# A minibinder against a bacterial histone deacetylase domain

A phenylalanine, set beside a tyrosine and one helical turn from a tryptophan, marked the site examined here. The target was a histone deacetylase domain-containing protein from an Actinomycetes bacterium, and the binder was a 64-residue miniprotein.

Target sequence: MAARSRRGGAEGTKVNVSLPPYTYDDAYRAAFERVVPPLVEAFKPDVLVTQLGCDTHATDPLAHFALTTKTYRYLARALHDLAHSTAGGKWVATGGGGYQIYAVVPRAWTIYFAELAGGSTPTVLPAEWVERAHAEGAQELPDSFDDHGVILPPGRREEVDERAAAAAQETVARVFPYFGLR

Starting binder: MRRFPPVYDVDDDDDPLLLLLPAASGDPVEMFIYEDDEYVYAFVLNKDGEYRLYRLRPRRGRRR

The predicted pose of the binder on its target:
């Protein structure tokens, strides 16, 4: 998932990166780093608005991606830094997406909130929270707060890496010249 | 509703996981996070249509 920035009265710029199926944490981060920070820094938004859905998680039943809390932590820090360097710290983070309302969504939102608060997240799910989640009907919960990441088979990994890099470079070639970037 | 919700100040020692996970009655569907010069605000809406506004003072070092 890439962060999306919009402005009223902007030049009407719309930027898309069509990432391949099975895009995993490393491939997503590489594509994001190539495209999003340079464009946001050149655009100089007054407010950064991002929709941070959790339906990209590897275990989400509708997901085409294989992202984990590793990506959510990276995005939390990267977007927070961009908001401060480009928009005076003004960042509106919204949710959306995600069927795993106990196993994924709370961890993702806690990661974003902890980043903004300057706090930390636990290593394991707190017992009090686990008891509440089970009382509310949760059936399966992760064994730790952070995911272990997804490891793709070597052939699949190289294919995803190549296609994700190509998608990012296609966007760079099409869009960056309008911002005086390369 | 267009009413301003009550503001819940978050203690510096509070565990954000415990505050966020059950705060919307178990099923948050939306959160809006906003930061100004002094505070971070989290507006959390749950599936039952209940919402809350949390406010805390960030404890991170300078960011430039």
């Amino acid at each position: 998932m890439a962060a999306r920035s919009r402005r009223g009265g902007a030049e009407g710029t719309k930027v898309n990166v069509s990432l391949p199926p099975y895009t995993y944490d490393d491939a997503y981060r590489a594509a994001f780093e190539r495209v999003v920070p340079p464009l946001v820094e050149a655009f100089k938004p007054d407010v950064l608005v991002t929709q941070l859905g959790c339906d990209t998680h590897a275990t989400d039943p509708l997901a085409h991606f294989a992202l984990t809390t590793k990506t959510y932590r990276y995005l939390a820090r990267a977007l927070h830094d961009l908001a401060h360097s480009t928009a005076g710290g003004k960042w509106v983070a919204t949710g959306g997406g995600g069927y795993q309302i106990y196993a994924v969504v709370p961890r993702a939102w806690t990661i974003y909130f902890a980043e903004l608060a300057g706090g930390s997240t636990p290593t394991v799910l707190p017992a009090e929270w686990v008891e509440r989640a089970h009382a509310e009907g949760a059936q399966e919960l992760p064994d730790s707060f952070d995911d272990h990441g997804v490891i793709l088979p070597p052939g699949r990994r190289e294919e995803v890496d190549e296609r994700a890099a190509a998608a990012a470079q296609e966007t760079v070639a099409r869009v960056f010249p309008y911002f005086g970037l390369r | 509703m267009r009413r301003f919700p009550p503001v819940y100040d978050v203690d510096d020692d509070d565990d954000p996981l415990l505050l966020l996970l059950p705060a919307a009655s178990g099923d948050p569907v939306e959160m809006f996070i906003y930061e100004d010069d002094e505070y971070v605000y989290a507006f959390v809406l749950n599936k039952d249509g209940e919402y809350r506004l949390y406010r805390l003072r960030p404890r991170r070092g300078r960011r430039r």

All structures and binding effects came from computation, not experiment. Each design was made from, and compared with, the best one so far, called the reference. The first reference was the starting binder, which had no reliable modelled pose. Below, residues numbered up to 64 are the binder's, and all higher numbers are the target's.

## Phe32→Met, Ile33→Tyr and Glu35→Trp

Predicted binding went down with Phe32→Met, Ile33→Tyr and Glu35→Trp. All three lay in the binder's second strand. Neither this design nor the reference had a dependable pose, so contacts could not explain the decline.

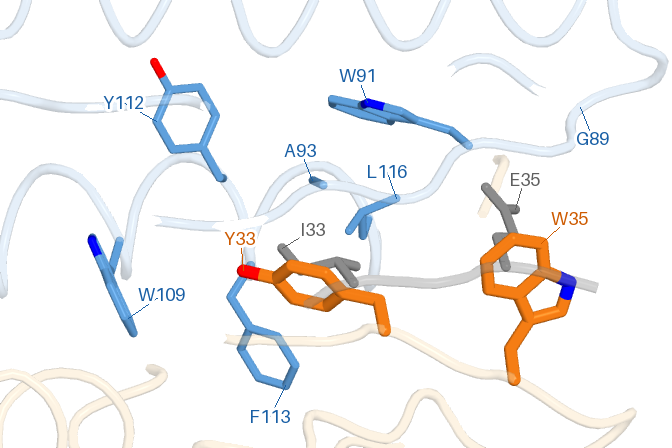
Ile33→Tyr and Glu35→Trp with target Trp91, Tyr112 and Phe113, showing old side chains in gray, new ones in orange and target residues in blue. Here and below, any dashes link polar atoms that lie close in one sampled model; the text counts only contacts that most of the models share.

## Ile33→Tyr, Tyr34→Gln and Arg63→Ile

Making Ile33→Tyr and Tyr34→Gln in that strand, with Arg63→Ile in the tail, would probably compromise binding. Again no trustworthy pose emerged to show why.

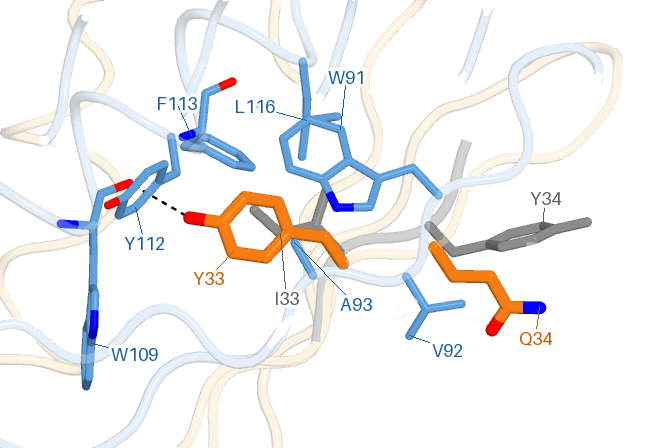
Ile33→Tyr and Tyr34→Gln with target Trp91, Val92 and Tyr112.

## Asp13→Ile, Ile33→Leu and Arg63→Tyr

Following Asp13→Ile, Ile33→Leu and Arg63→Tyr, the binder was predicted to bind more strongly, and a defined pose appeared. Leu33 formed a backbone hydrogen bond with Ala93, pairing binder and target strands, while its side chain lay against Tyr112, Phe113 and Leu116. Leucine branches farther from the backbone than isoleucine, which may have suited this hydrophobic patch.

Tyr63 rested against His80, Asp81 and His84 and hydrogen-bonded to Asp81. Ile13, in the binder's helix, only grazed the target near Ala117. The credit could not be divided, and all three were carried forward in the new reference.

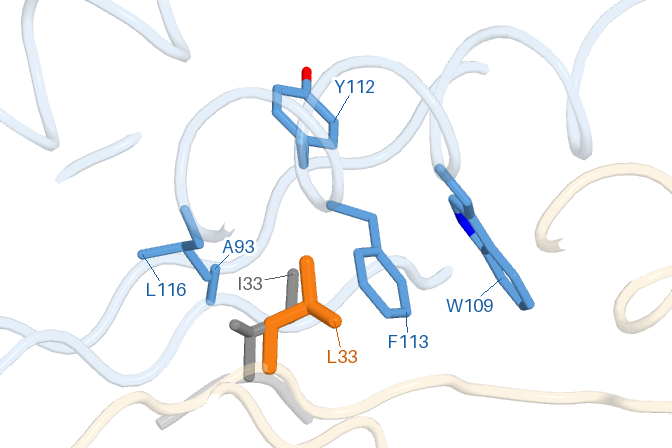
Ile33→Leu with target Ala93, Trp109, Tyr112, Phe113 and Leu116.

## Met31→Ile, Leu33→Ile and Glu35→Gly

Computed binding fell with Met31→Ile, Leu33→Ile and Glu35→Gly, and the pose became uncertain. In the reference, Met31 had paired with the backbone of Gly95 and touched Trp109, while Glu35 had hydrogen-bonded to His80 and His84. Glycine could not supply those side-chain bonds and is a poor strand former, so the return to Ile33 was only one possible cause.

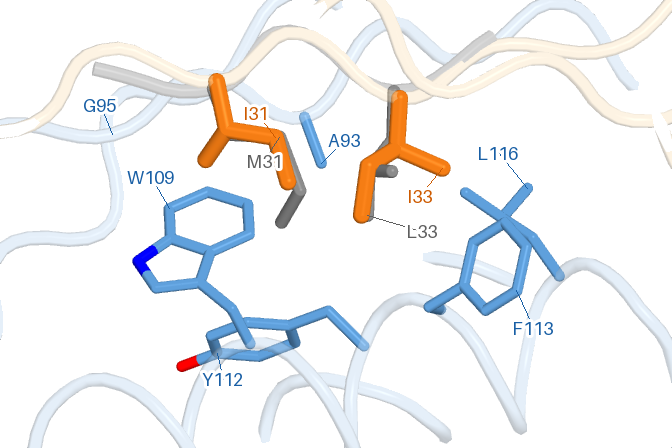
Leu33→Ile and Met31→Ile with target Ala93, Gly95, Trp109 and Phe113.

## Leu56→Asp and Arg60→Leu

Binding would probably be impaired by Leu56→Asp and Arg60→Leu. Leu56, in the fourth strand, had covered Phe113 and Ala117, whereas aspartate reached only Phe113 and set a charge against a nonpolar surface. Loop residue 60 lost only a faint contact with Gly118, so position 56 seemed the likelier cause.

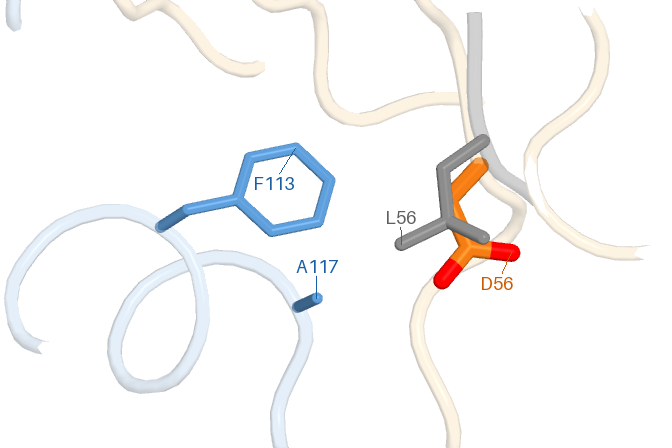
Leu56→Asp with target Phe113 and Ala117.

## Ser25→Ala and Tyr34→Trp

After Ser25→Ala and Tyr34→Trp, modelled binding was stronger. Tyr34 had merely brushed Trp91, Val92 and Leu116, but the larger indole settled against Val92. Loop residue 25 made no lasting contact in either form.

The pose also shifted. Asp14 gained hydrogen bonds to Ser120 and Pro16 met Pro126, while Leu17 left Pro106, Thr110 and Trp129. The gain may therefore have reflected the repositioning as much as either side chain. This design became the reference.

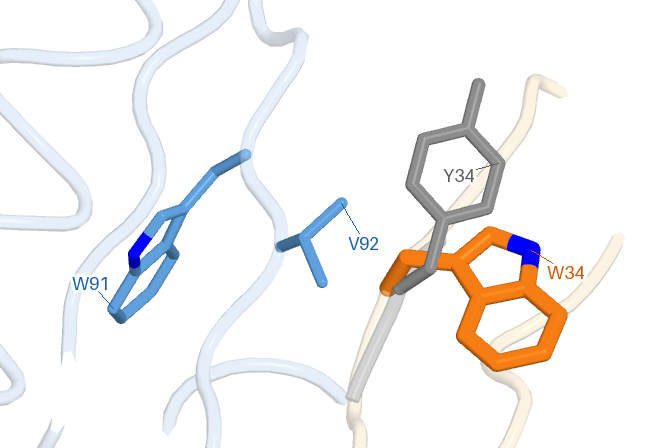
Tyr34→Trp with target Trp91 and Val92.

## Asp14→Arg, Glu35→Ala and Tyr63→Phe

Predicted binding declined with Asp14→Arg, Glu35→Ala and Tyr63→Phe. Each removed hydrogen bonds: from residue 14 to Ser120, from residue 35 to His80 and His84, and from residue 63 to Asp81. The pose moved, leaving Phe63, which lacked the hydroxyl, loosely beside Leu116 and Ala117. These polar links probably helped position the binder, though none was tested alone.

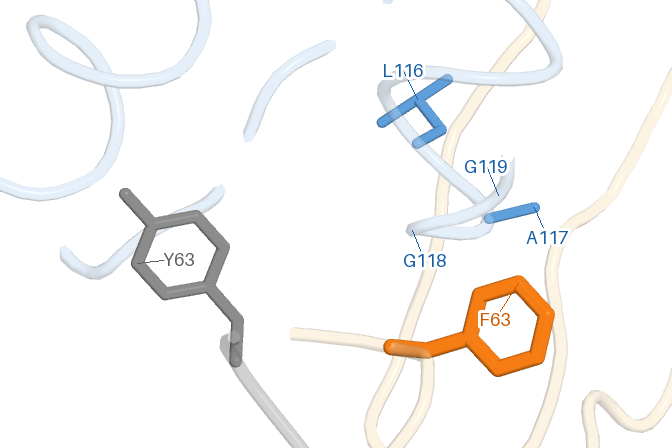
Tyr63→Phe with target Leu116, Ala117 and Gly118, the old binder laid onto the new pose.

## Leu17→Phe and Ala42→Leu

With Leu17→Phe and Ala42→Leu, binding would probably be about unchanged. Helix residue 17 gave up Pro126 and Glu128, and residue 42, in the third strand, traded Phe113 for a marginal contact with Trp109. The contacts did not explain why these losses cost so little. The reference was retained.

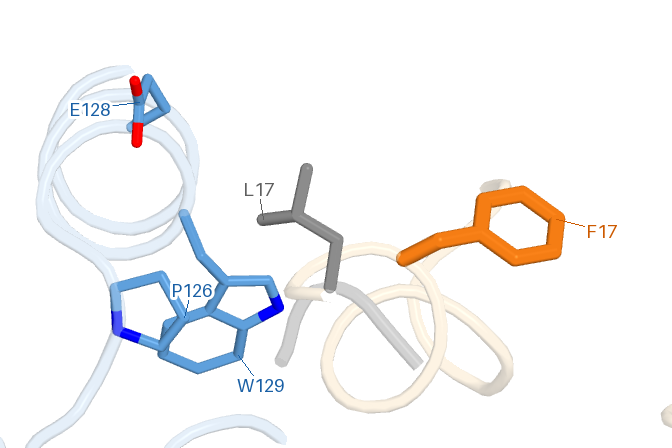
Leu17→Phe with target Pro126, Glu128 and Trp129.

## Leu20→Phe, Leu21→Gln and Leu33→Lys

Following Leu20→Phe, Leu21→Gln and Leu33→Lys, the binder was expected to bind far more weakly and had no credible pose. Helix residues Leu20 and Leu21 had touched Trp129 and Phe113, respectively, and Leu33 had sat among Trp109, Tyr112, Phe113 and Leu116. Burying an amide or a charge on such surfaces is costly, a plausible reason for the drop.

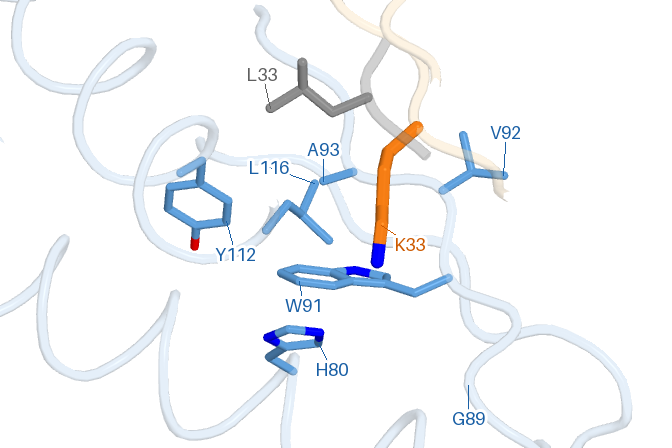
Leu33→Lys with target Trp91, Ala93, Tyr112 and Leu116, the variant laid onto the earlier design's pose.

## Pro16→Ala, Ala24→Phe and Met31→Val

Computed binding rose sharply with Pro16→Ala, Ala24→Phe and Met31→Val. Ala24 had made no stable contact, but phenylalanine reached from the helix to Pro106, Trp109 and Thr110. Val31, a good strand former, kept the contacts with Gly95 and Trp109 and added a backbone hydrogen bond involving Thr94. Ala16 lost proline's contacts with Pro122 and Pro126 but may have regularized the helix.

The pose shifted, bringing Ile13 onto Phe113 and Ala114, and Leu17 onto Pro122, while Asp14 lost its bond to the Ser120 backbone. The three substitutions, whose effects were not separated, all entered the new reference.

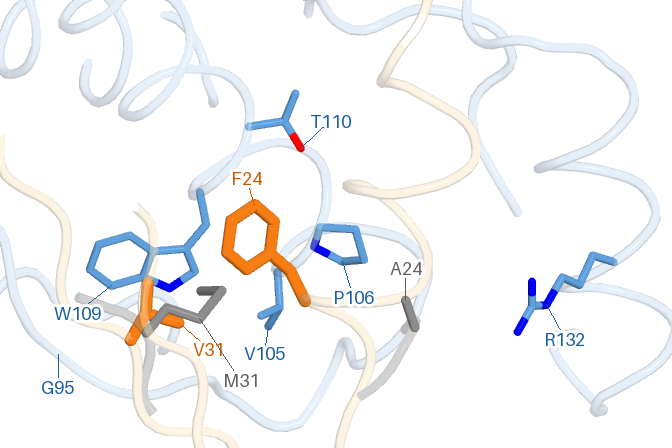
Met31→Val and Ala24→Phe with target Gly95, Pro106, Trp109 and Thr110.

## Arg3→Glu and Leu21→Ala

Binding would probably be severely compromised by Arg3→Glu and Leu21→Ala. In the current pose, Leu21 filled a hydrophobic pocket of Pro106, Leu125, Pro126, Trp129 and Phe145, of which alanine reached only Trp129. Loop residue 3 had no persistent contact before or after, so the underfilled pocket was the likely cause.

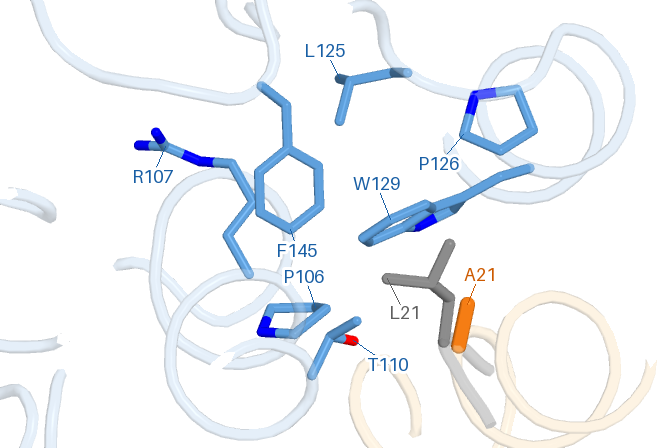
Leu21→Ala with target Pro106, Leu125, Pro126, Trp129 and Phe145.

## Phe24→Met, Glu30→Leu and Phe32→Tyr

After Phe24→Met, Glu30→Leu and Phe32→Tyr, predicted binding was much weaker. Met24 held none of the ring's contacts, and Leu21 slipped from Leu125 and Phe145. The strand changed little: residue 30 stayed peripheral and residue 32 remained on Thr94. This suggested that the rigid ring at position 24 had helped seat the helix.

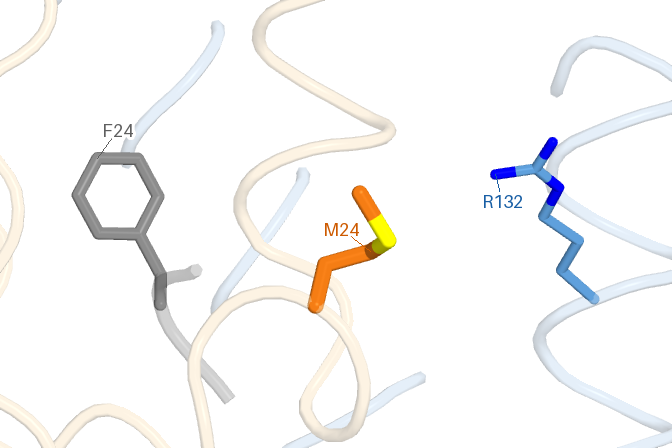
Phe24→Met with target Arg132, the old binder laid onto the new pose.

## Leu21→Ser, Glu30→Gly and Phe32→Met

Modelled binding dropped steeply with Leu21→Ser, Glu30→Gly and Phe32→Met. Ser21 touched Trp129 and made a backbone hydrogen bond with it, but left the rest of the pocket, probably a poor exchange. Met32 still met Thr94 and Gly30 skimmed Gly95, although Val31 lost its bond with Thr94.

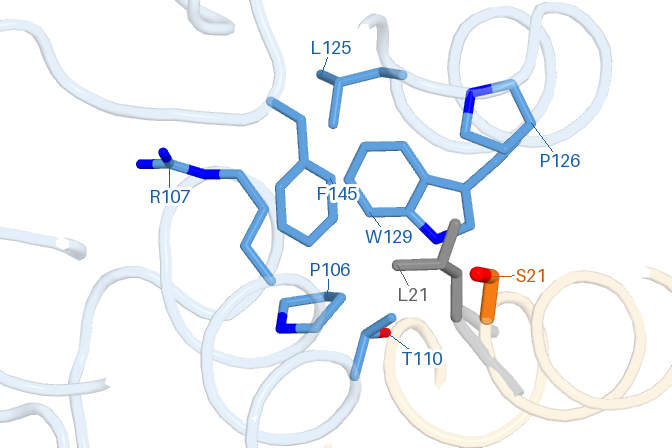
Leu21→Ser with target Pro106, Leu125, Trp129 and Phe145.

## Val29→Ile, Glu30→Gln and Phe32→Met

Making Val29→Ile, Glu30→Gln and Phe32→Met would probably leave binding much as it was. Loop residue 29 stayed lightly against Gly95 and Gly96, Gln30 gained a hydrogen bond to Thr94, and Met32 held Thr94 more loosely than phenylalanine had. The tolerance of Met32 here pointed further to Ser21 as the previous design's problem. The reference stood.

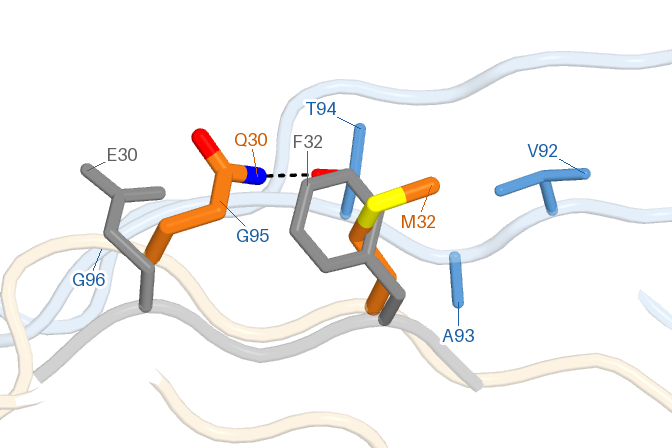
Phe32→Met and Glu30→Gln with target Val92, Thr94 and Gly95.

## Leu18→Phe, Phe24→His and Glu30→Asp

Following Leu18→Phe, Phe24→His and Glu30→Asp, the binder was predicted to bind more weakly. Helix residue 18 kept Glu128 and Trp129 but exchanged Pro126 for Arg132. The smaller, more polar ring of His24 lost Pro106, Trp109 and Thr110. New hydrogen bonds from Asp30 to Thr94 and the Gly95 backbone apparently did not compensate.

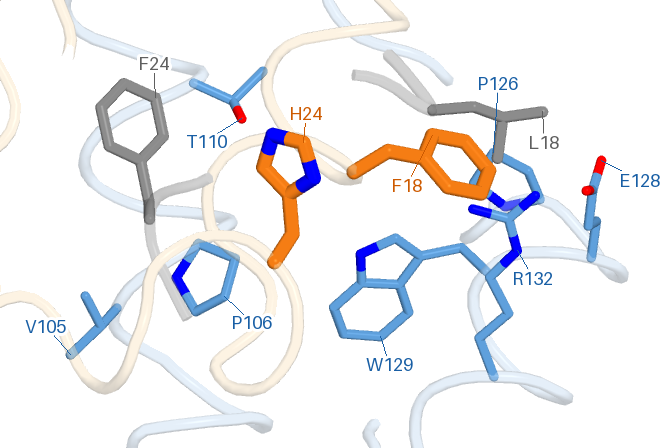
Leu18→Phe and Phe24→His with target Pro106, Thr110, Trp129 and Arg132.

## Leu21→Tyr, Pro22→Met and Tyr63→His

Computed binding fell markedly with Leu21→Tyr, Pro22→Met and Tyr63→His. Tyr21 reached Arg107 and Thr110 but lost Leu125, and Ile13 and Leu17 changed partners, as though the ring had displaced the helix. Met22 kept proline's contacts with Trp129 and Arg132. His63 lost hold of His80, Asp81 and His84, so either position 21 or 63 could have been responsible.

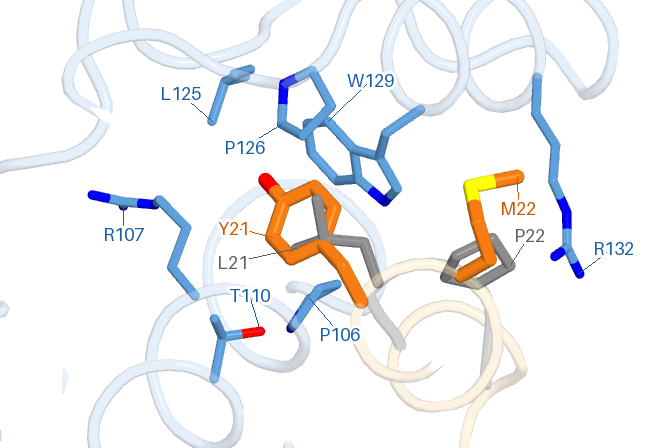
Leu21→Tyr and Pro22→Met with target Pro106, Arg107, Trp129 and Arg132.

## Leu17→Phe and Leu56→Gln

Binding would probably be greatly impaired by Leu17→Phe and Leu56→Gln. Leu17 had lain against Pro122, Pro126 and Phe145. Phenylalanine extended into the pocket used by Leu21, which lost Pro106. Phe17 had been tolerated in the earlier pose, where it made no sustained contact, so any crowding seemed to depend on the pose. Polar Gln56, like Asp56, lost Ala117 and may also have contributed.

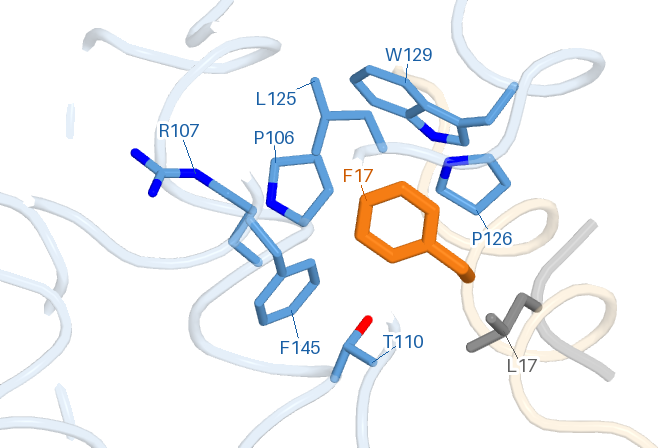
Leu17→Phe with target Pro106, Leu125, Pro126, Trp129 and Phe145.

## Ala25→Trp, Val40→Tyr and Leu56→Trp

After Ala25→Trp, Val40→Tyr and Leu56→Trp, expected binding was far weaker. Ala25 had by now nestled against Tyr102 and Trp129, and tryptophan gave up both for a hydrogen bond to Glu136. Tyr40, in the third strand, kept Leu116 and Ala117 but lost Phe113, while Trp56 retained leucine's partners. Leu17 and Leu18 also lost contacts, suggesting that the added bulk disturbed a close fit.

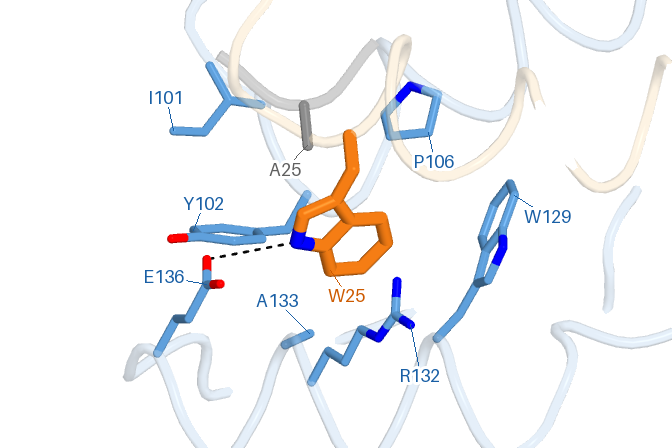
Ala25→Trp with target Tyr102, Trp129 and Glu136.

## The best design

The best design was the reference established by Pro16→Ala, Ala24→Phe and Met31→Val, which also carried Asp13→Ile, Ser25→Ala, Ile33→Leu, Tyr34→Trp and Arg63→Tyr. It was predicted to bind far better than the starting binder, with a confidently modelled interface.

Final binder: MRRFPPVYDVDDIDDALLLLLPAFAGDPVEVFLWEDDEYVYAFVLNKDGEYRLYRLRPRRGRYR

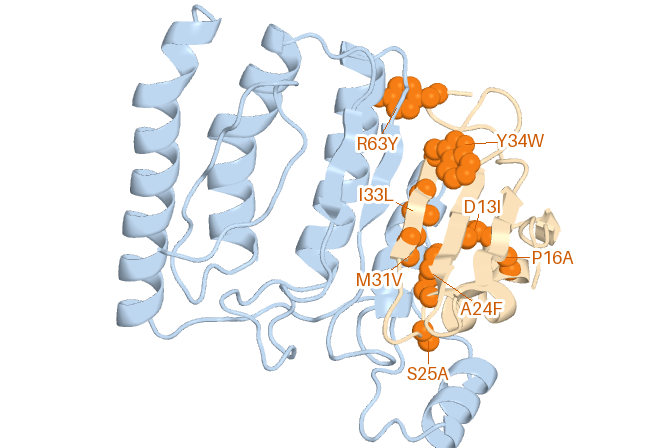
The whole final complex, with the target in pale blue, the binder in pale orange and side chains that differ from the start as orange spheres.

## What the target wanted from a binder

The predictions favored a hydrophobic helix face, with Leu21 in the pocket beside target Trp129, Leu17 next to it and Phe24 against Pro106, Trp109 and Thr110. They also favored a strand paired with the target's Ala93 to Gly95, bearing Val31 and Leu33. Aliphatic residues at binder positions 13, 20, 40, 42 and 56 covered target Phe113. At the polar edge, the preferred design used Glu35 and Tyr63 to hydrogen-bond to His80, His84 and Asp81, and Arg62 formed salt bridges with Asp81 and Glu115 despite lying near Arg77.

Predicted binding suffered in designs with smaller, polar or aromatic residues at 21, replacements for Phe24 or Leu33, polar residues at 56, extra bulk at 25, 40 and 56 together, or lost hydrogen bonds at 35 and 63. Modest changes at 29, 30 and 32 were tolerated. Because substitutions always came in groups, these preferences remained inferences, but overall the predictions favored well-fitted nonpolar side chains over merely larger ones.